A minibinder for a bacterial DUF86 domain-containing protein

Let us begin with the surface our binder covers on its target, a bacterial DUF86 domain-containing protein. It is mostly helical, with hydrophobic side chains lying among charged ones and a loop alongside. The binder, 65 residues long, meets it chiefly through its first and third helices. None of these binders has been made or tested; every structure and outcome is computed.

Here is the target: MKDPKKVLKEVKTHLEMVKYEKERIEERGLNPDILEEKDFLILLDAFIFRFIKLQSSIGEKLFPLLYEFLTGRDYTEVTFIDILNALEKYKIIPSAEYWRKLRKLRNEFVHIYPWETDLKLEAVKRALEEVPKIEAIVKKIEEVLNV

And here is the starting binder, our first running best: NPMTAEEYLWQLMVEDFSEEEKKIAEEMVDILQKKGYTIAQAISISYKLYFLNGDSLKKALKEVQ

Co-folded model of the target and the binder:
């Protein structure tokens, strides 16, 4: 029996680290000259790994449990799109379409090779913009779960 | 002694791994380093393969042995 509050604690840990990594990236700047710094490229990979963990833990672990908490229905009896539509109705996420776009961005990171630094940088720039929006979603979930 | 960037990346990769999964990841990183990838590249490639094909990663490592 999984507790959505325990999963939320995991999610918040990922969020805090993503925010930390975002700050480090923004301090250095996202310009072509910095792409030759080994430690900066590793920082980008750390952000990517953490972003994947953040998005996946929310969508695959937290959202199903939150669906059960809010509706009283068994999440194993509905589709993922049914879960997203319900969370949109409860105003947890801006829209089911938004979450699907975020998932596509996460999947871009999986298909980019380590030496494709220009593609990596462009995807990271888009992901950085999503961090505050993901934080807003997490805050709404905290309110719903009374934490 | 602060953690190196490579050590941080490795810990981030394996933080949710079982001991068996961690051993497989170590073998994969070692193989990739022997083929000329940097440790950071080897970690990145290994995580990508793990994410896409968790069961396939285990099978691939058995076939290499």
């Amino acid at each position: 029996m999984k507790d959505p509050k325990k999963v939320l604690k995991e999610v918040k840990t990922h969020l805090e680290m993503v925010k930390y990594e975002k700050e480090r990236i923004e301090e250095r700047g996202l310009n072509p000259d910095i792409l030759e710094e080994k430690d900066f490229l590793i920082l980008l990979d750390a952000f990517i790994f953490r972003f994947i963990k953040l998005q996946s833990s929310i969508g695959e672990k937290l959202f199903p449990l939150l669906y059960e908490f809010l509706t009283g229905r068994d999440y194993t009896e509905v589709t993922f799109i049914d879960i997203l539509n319900a969370l949109e109705k409860y105003k947890i996420i801006p829209s089911a379409e938004y979450w699907r776009k975020l998932r596509k961005l996460r999947n871009e990171f999986v298909h980019i090779y380590p030496w494709e630094t220009d593609l990596k940088l462009e995807a990271v720039k888009r992901a950085l913009e999503e961090v505050p929006k993901i934080e807003a979603i997490v805050k709404k979930i905290e309110e719903v779960l009374n934490v | 002694n602060p953690m190196t960037a490579e050590e941080y990346l490795w810990q981030l990769m394996v933080e949710d791994f079982s001991e068996e999964e961690k051993k497989i990841a170590e073998e994969m990183v070692d193989i990739l380093q022997k083929k000329g990838y940097t440790i950071a590249q080897a970690i990145s490639i290994s995580y990508k393969l793990y994410f896409l094909n968790g069961d396939s990663l285990k099978k691939a490592l058995k076939e290499v042995q």

Trial 1. We try I43F in the binder's helix 3, where isoleucine rests against target F49. With this swap, the predicted association deteriorates. No reliable pose emerges, so we can only infer that the ring is too bulky here.

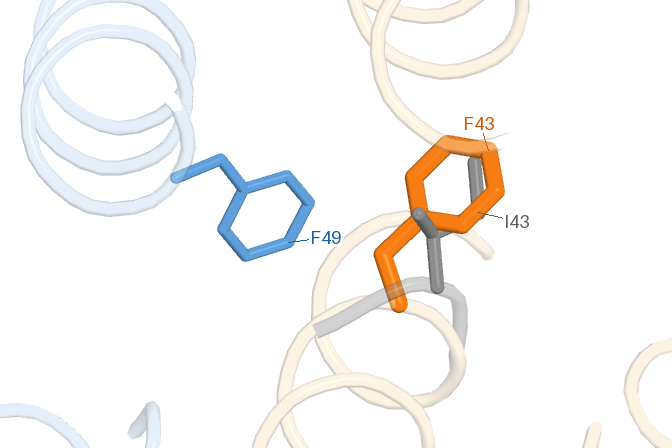
I43F overlaid on the earlier pose, with the old side chain gray, the new one orange and target F49 blue. Each close-up shows one of several predicted models, with close polar atoms joined by dashes; the text follows the consensus of the predictions, so the two can differ.

Trial 2. Next we assess L12D in helix 1. The leucine touches target A46, F49, R50 and K53, with a backbone hydrogen bond to K53. The variant is predicted to underperform the running best. Its placement is uncertain, but burying a carboxylate beside target F49 is probably costly, even with positive charges nearby.

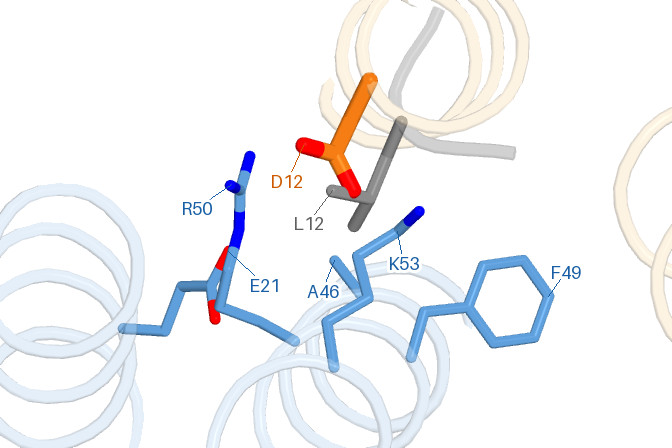
L12D overlaid on the earlier pose, near target A46, F49, R50 and K53.

Trial 3. I43Y replaces the isoleucine against target F49 with tyrosine. Predicted binding is diminished. The pose is again doubtful, and the two aromatic swaps together suggest limited room at this position.

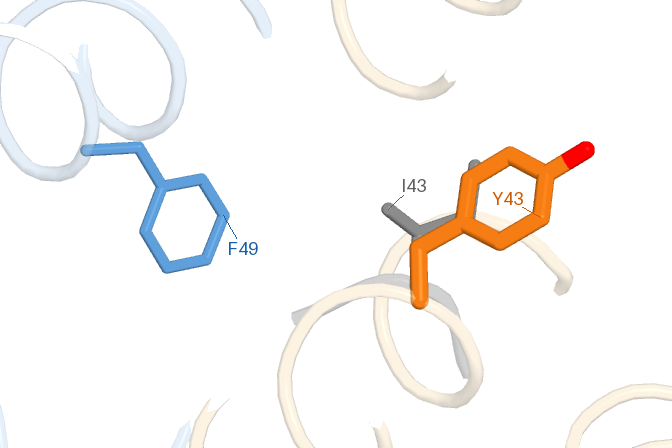
I43Y beside target F49.

Trial 4. Y47E exchanges a helix 3 tyrosine, also lying on target F49, for glutamate. For modelled binding, this is detrimental. We have no trustworthy new contacts, though a short, charged side chain seems a poor substitute for aromatic packing.

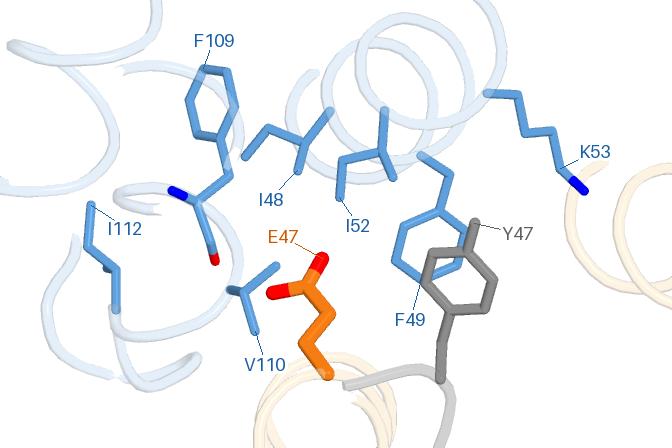
Y47E overlaid on the earlier pose, near target F49, I52 and K53.

Trial 5. Now we pair D16M with S44Q. Binder D16, in a loop, forms a salt bridge with target K53, while S44 in helix 3 only grazes target D45, F49 and P114. The variant is expected to bind less strongly than the running best. It cannot be placed with confidence. Methionine cannot keep the salt bridge and glutamine may crowd its neighbours, so either swap could be responsible.

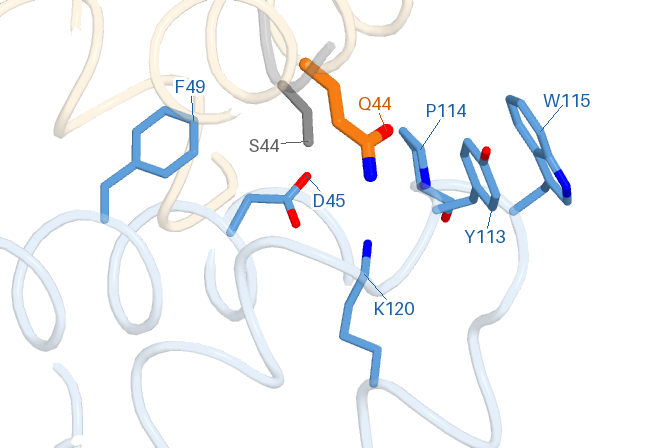
S44Q overlaid on the earlier pose, near target D45, F49 and P114.

Trial 6. L12V shortens the leucine that touches target A46, F49, R50 and K53. The predicted association improves greatly, and this becomes the running best. Valine keeps the packing on target F49 and R50 and the backbone hydrogen bond to K53. Elsewhere, binder S44 settles onto target F49, binder A5 reaches target D39, and the backbone of binder M13 bonds to target K53, although binder E15 loses its salt bridge to that lysine. Perhaps a smaller, still hydrophobic side chain lets both helices seat better.

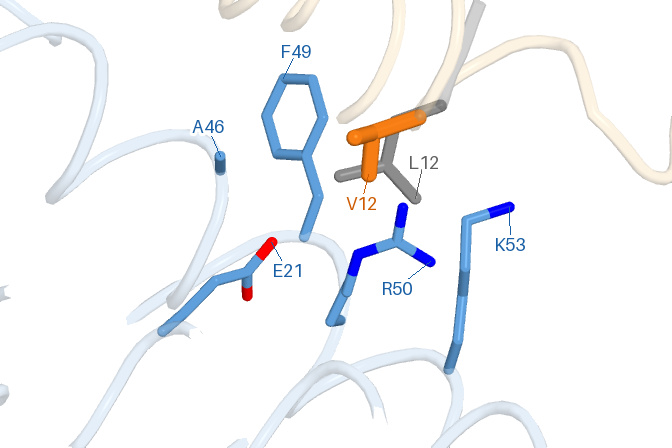
L12V with target A46, F49, R50 and K53.

Trial 7. We assess L9F with E63T. Binder L9, in helix 1, nestles among target I42, D45, A46 and F49; E63, in helix 4, makes no lasting contact. The variant is predicted to fall far below the running best. There is no dependable pose. Crowding at position 9 is the natural suspect, though the swaps are not separated.

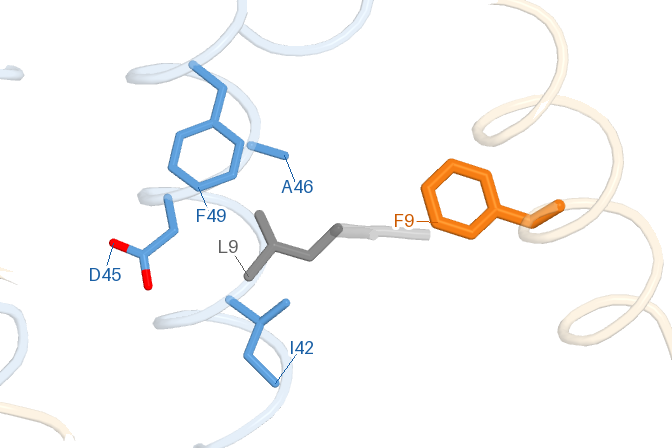
L9F overlaid on the earlier pose, among target I42, D45, A46 and F49.

Trial 8. S44V and F51V put two valines into helix 3. In the running best, binder S44 touches target F49, and binder F51 has no consistent partner. Computed binding is greatly enhanced, and we carry both swaps forward. V44 now spans target D45, F49 and P114, and V51 meets target V110, while binder K48 loses its hydrogen bond to the backbone of target I112. Compact hydrophobic side chains appear to fit this face, but we cannot divide the credit.

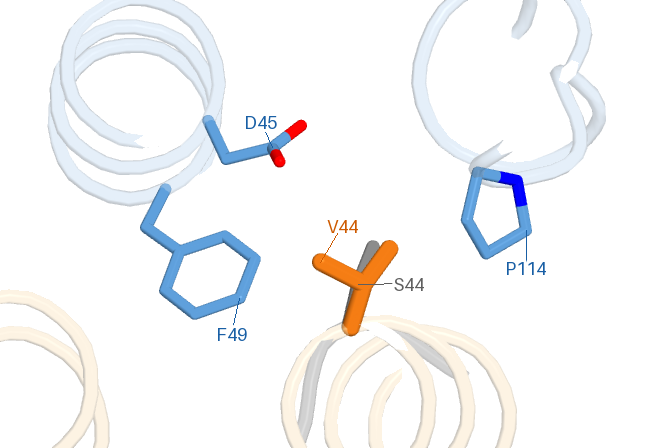
S44V with target D45, F49 and P114.

Trial 9. L9M and M13L make two helix 1 residues trade places. L9 sits among target I42, D45, A46 and F49, while M13 touches F49 and bonds through its backbone to target K53. For predicted binding, the exchange is strongly detrimental. No clear pose explains why. Since the composition is unchanged, side-chain shape presumably matters at one or both sites.

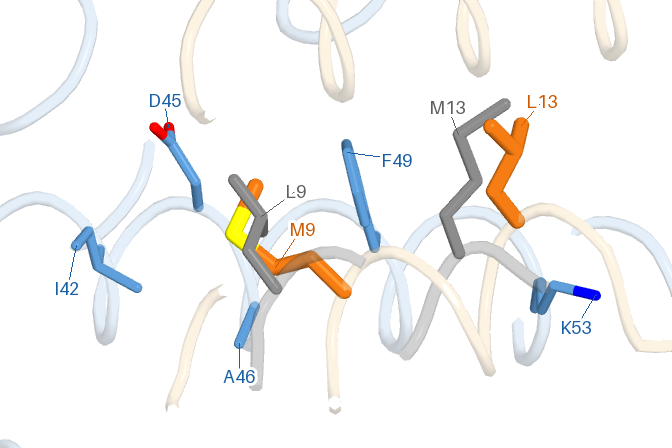
L9M and M13L with target I42, A46, F49 and K53.

Trial 10. L9R changes that same leucine, and Y47V replaces the tyrosine, which now lies against target F49, I52 and K53. The variant is expected to bind far less strongly than the running best. Its geometry is unresolved. Arginine may bury a charge in a largely nonpolar spot, and valine may be too short to stand in for the ring.

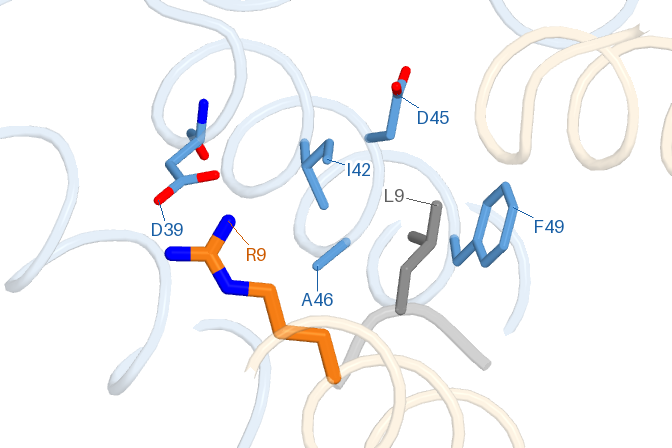
L9R overlaid on the earlier pose, near target D39, I42, D45 and F49.

Trial 11. V44M and Y47W alter the valine on target D45, F49 and P114 and the tyrosine on target F49, I52 and K53. The modelled association deteriorates sharply. Methionine loses target P114, tryptophan trades target K53 for V110, and binder M13 loses its backbone bond to K53. Binder Y8 and E15 gain contacts, apparently without compensating. One or both larger side chains may disturb the fit of helix 3.

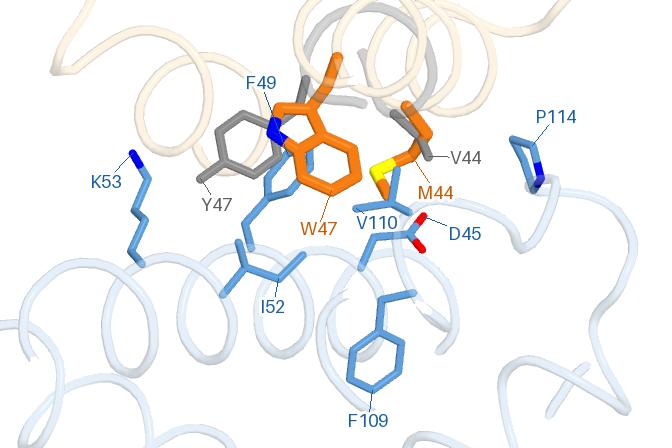
V44M and Y47W with target D45, F49, I52, V110 and P114.

Trial 12. We assess Y47D alone, replacing the ring on target F49, I52 and K53. The binder is predicted to underperform the running best by a wide margin. The pose is unreliable, but as with glutamate, a negative charge near target K53 seems unable to repay the lost packing.

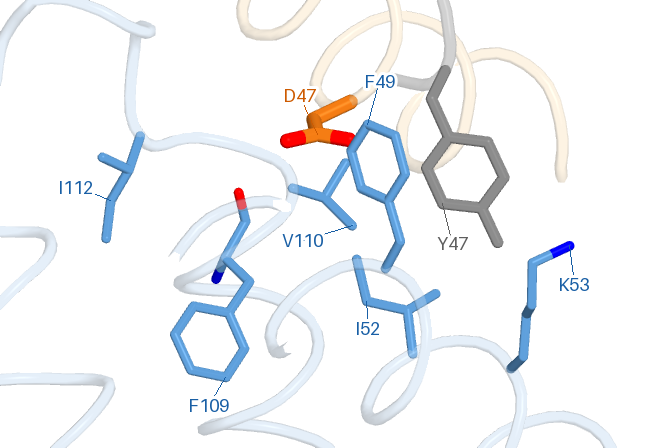
Y47D overlaid on the earlier pose, near target F49, I52 and K53.

Trial 13. E15I comes with A40R. Binder E15, in helix 1, forms a salt bridge with target R50, and A40, in helix 3, touches target I42. Predicted binding is diminished. Yet isoleucine still touches R50, and the new arginine contacts target L41 and I42, pairs with D45 and bonds to the backbone of P114. It also approaches the like charge of target K120. That repulsion, the cost of burying arginine or the lost salt bridge might outweigh the added contacts.

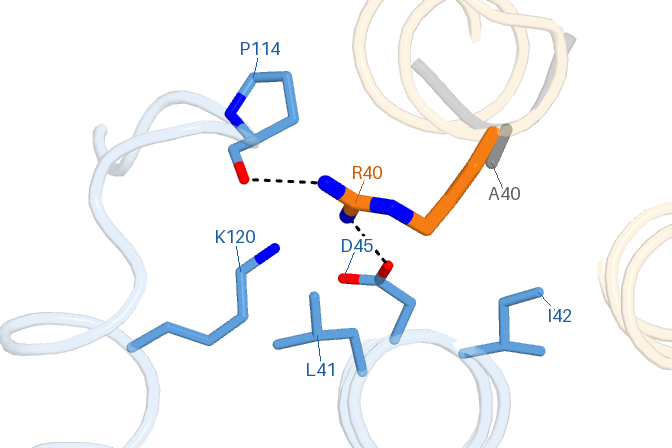
A40R with target L41, I42, D45, P114 and K120.

Trial 14. K48Q replaces a helix 3 lysine that leans on target V110 and Y113. For predicted binding, the swap is beneficial, and it joins the running best. Glutamine keeps the contact with V110 and hydrogen-bonds to the target backbone at F109 and I112. Meanwhile, target K53 regains its salt bridge with binder E15 and loses its bond to binder M13. The neutral amide probably suits the backbone groups exposed where the target's helix gives way to a loop.

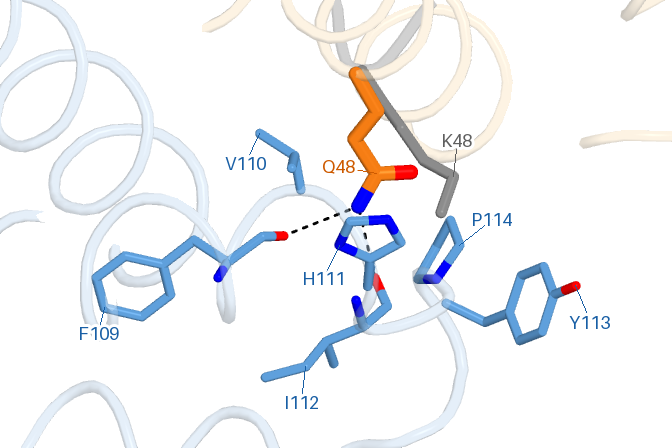
K48Q with target F109, V110, I112 and Y113.

Trial 15. E15D shortens the glutamate that bridges to target R50 and K53. The variant is expected to bind about as strongly as the running best, which stays unchanged. Aspartate keeps only the bridge to R50, while binder M13 recovers its backbone bond to K53, perhaps balancing the loss.

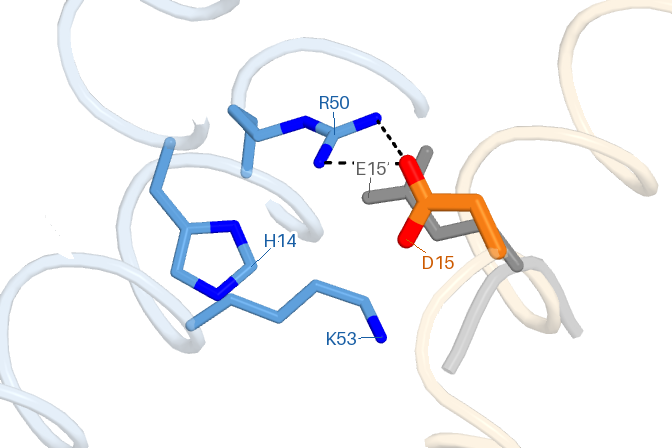
E15D with target H14, R50 and K53.

Trial 16. E15Y puts an aromatic ring in place of that same salt-bridging glutamate. The predicted association seems to hold, and the swap is not carried forward. Tyrosine hydrogen-bonds to target H14 and lies against H14, M17 and K53, and the backbone bond to K53 passes from binder V12 to M13. This position can apparently trade charge pairing for packing.

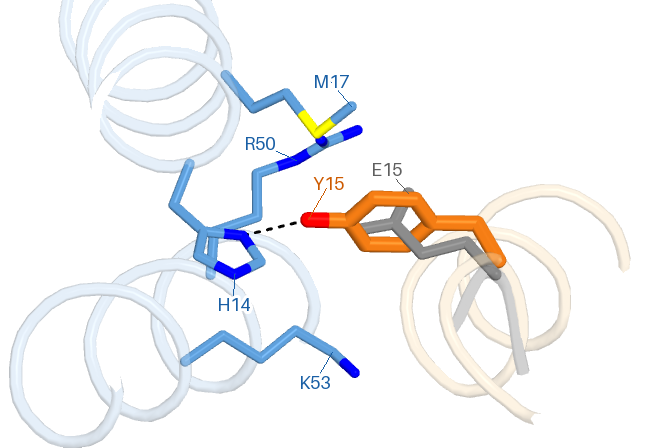
E15Y with target H14, M17, R50 and K53.

The best design overall is therefore that of trial 14. It carries L12V, S44V, K48Q and F51V, has a confidently modelled interface, and is predicted to bind far better than the start.

Its sequence is: NPMTAEEYLWQVMVEDFSEEEKKIAEEMVDILQKKGYTIAQAIVISYQLYVLNGDSLKKALKEVQ

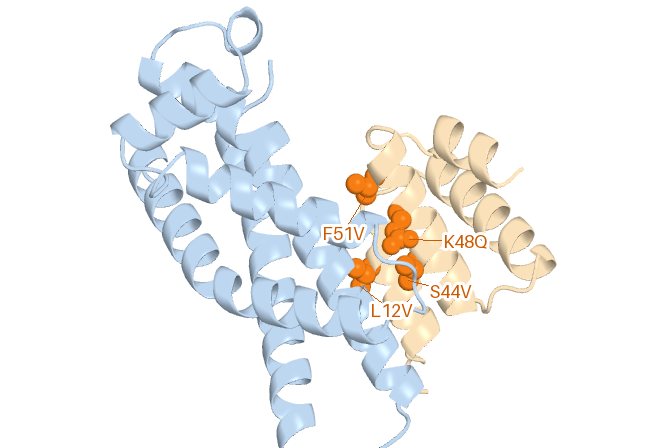
The final complex, with the target pale blue, the binder pale orange and the side chains that differ from the start as orange spheres.

So what does this target want? The predictions favor a close hydrophobic fit around target F49, supplied by binder L9, V12 and M13 from one helix and I43, V44 and Y47 from the other. They prefer a compact valine at 12 and, judged as a pair, valines at 44 and 51, reaching target P114 and V110. At 48 they favor an amide that can bond to the target backbone. Around this core, binder E6, E15 and D16 pair with the target's basic residues, though position 15 also accepts aspartate or tyrosine.

The predictions argue against acids at binder positions 12 and 47 and aromatic rings at 43. With less certainty, because those swaps come in pairs, they also discourage replacing L9 or putting long side chains at 40 and 44.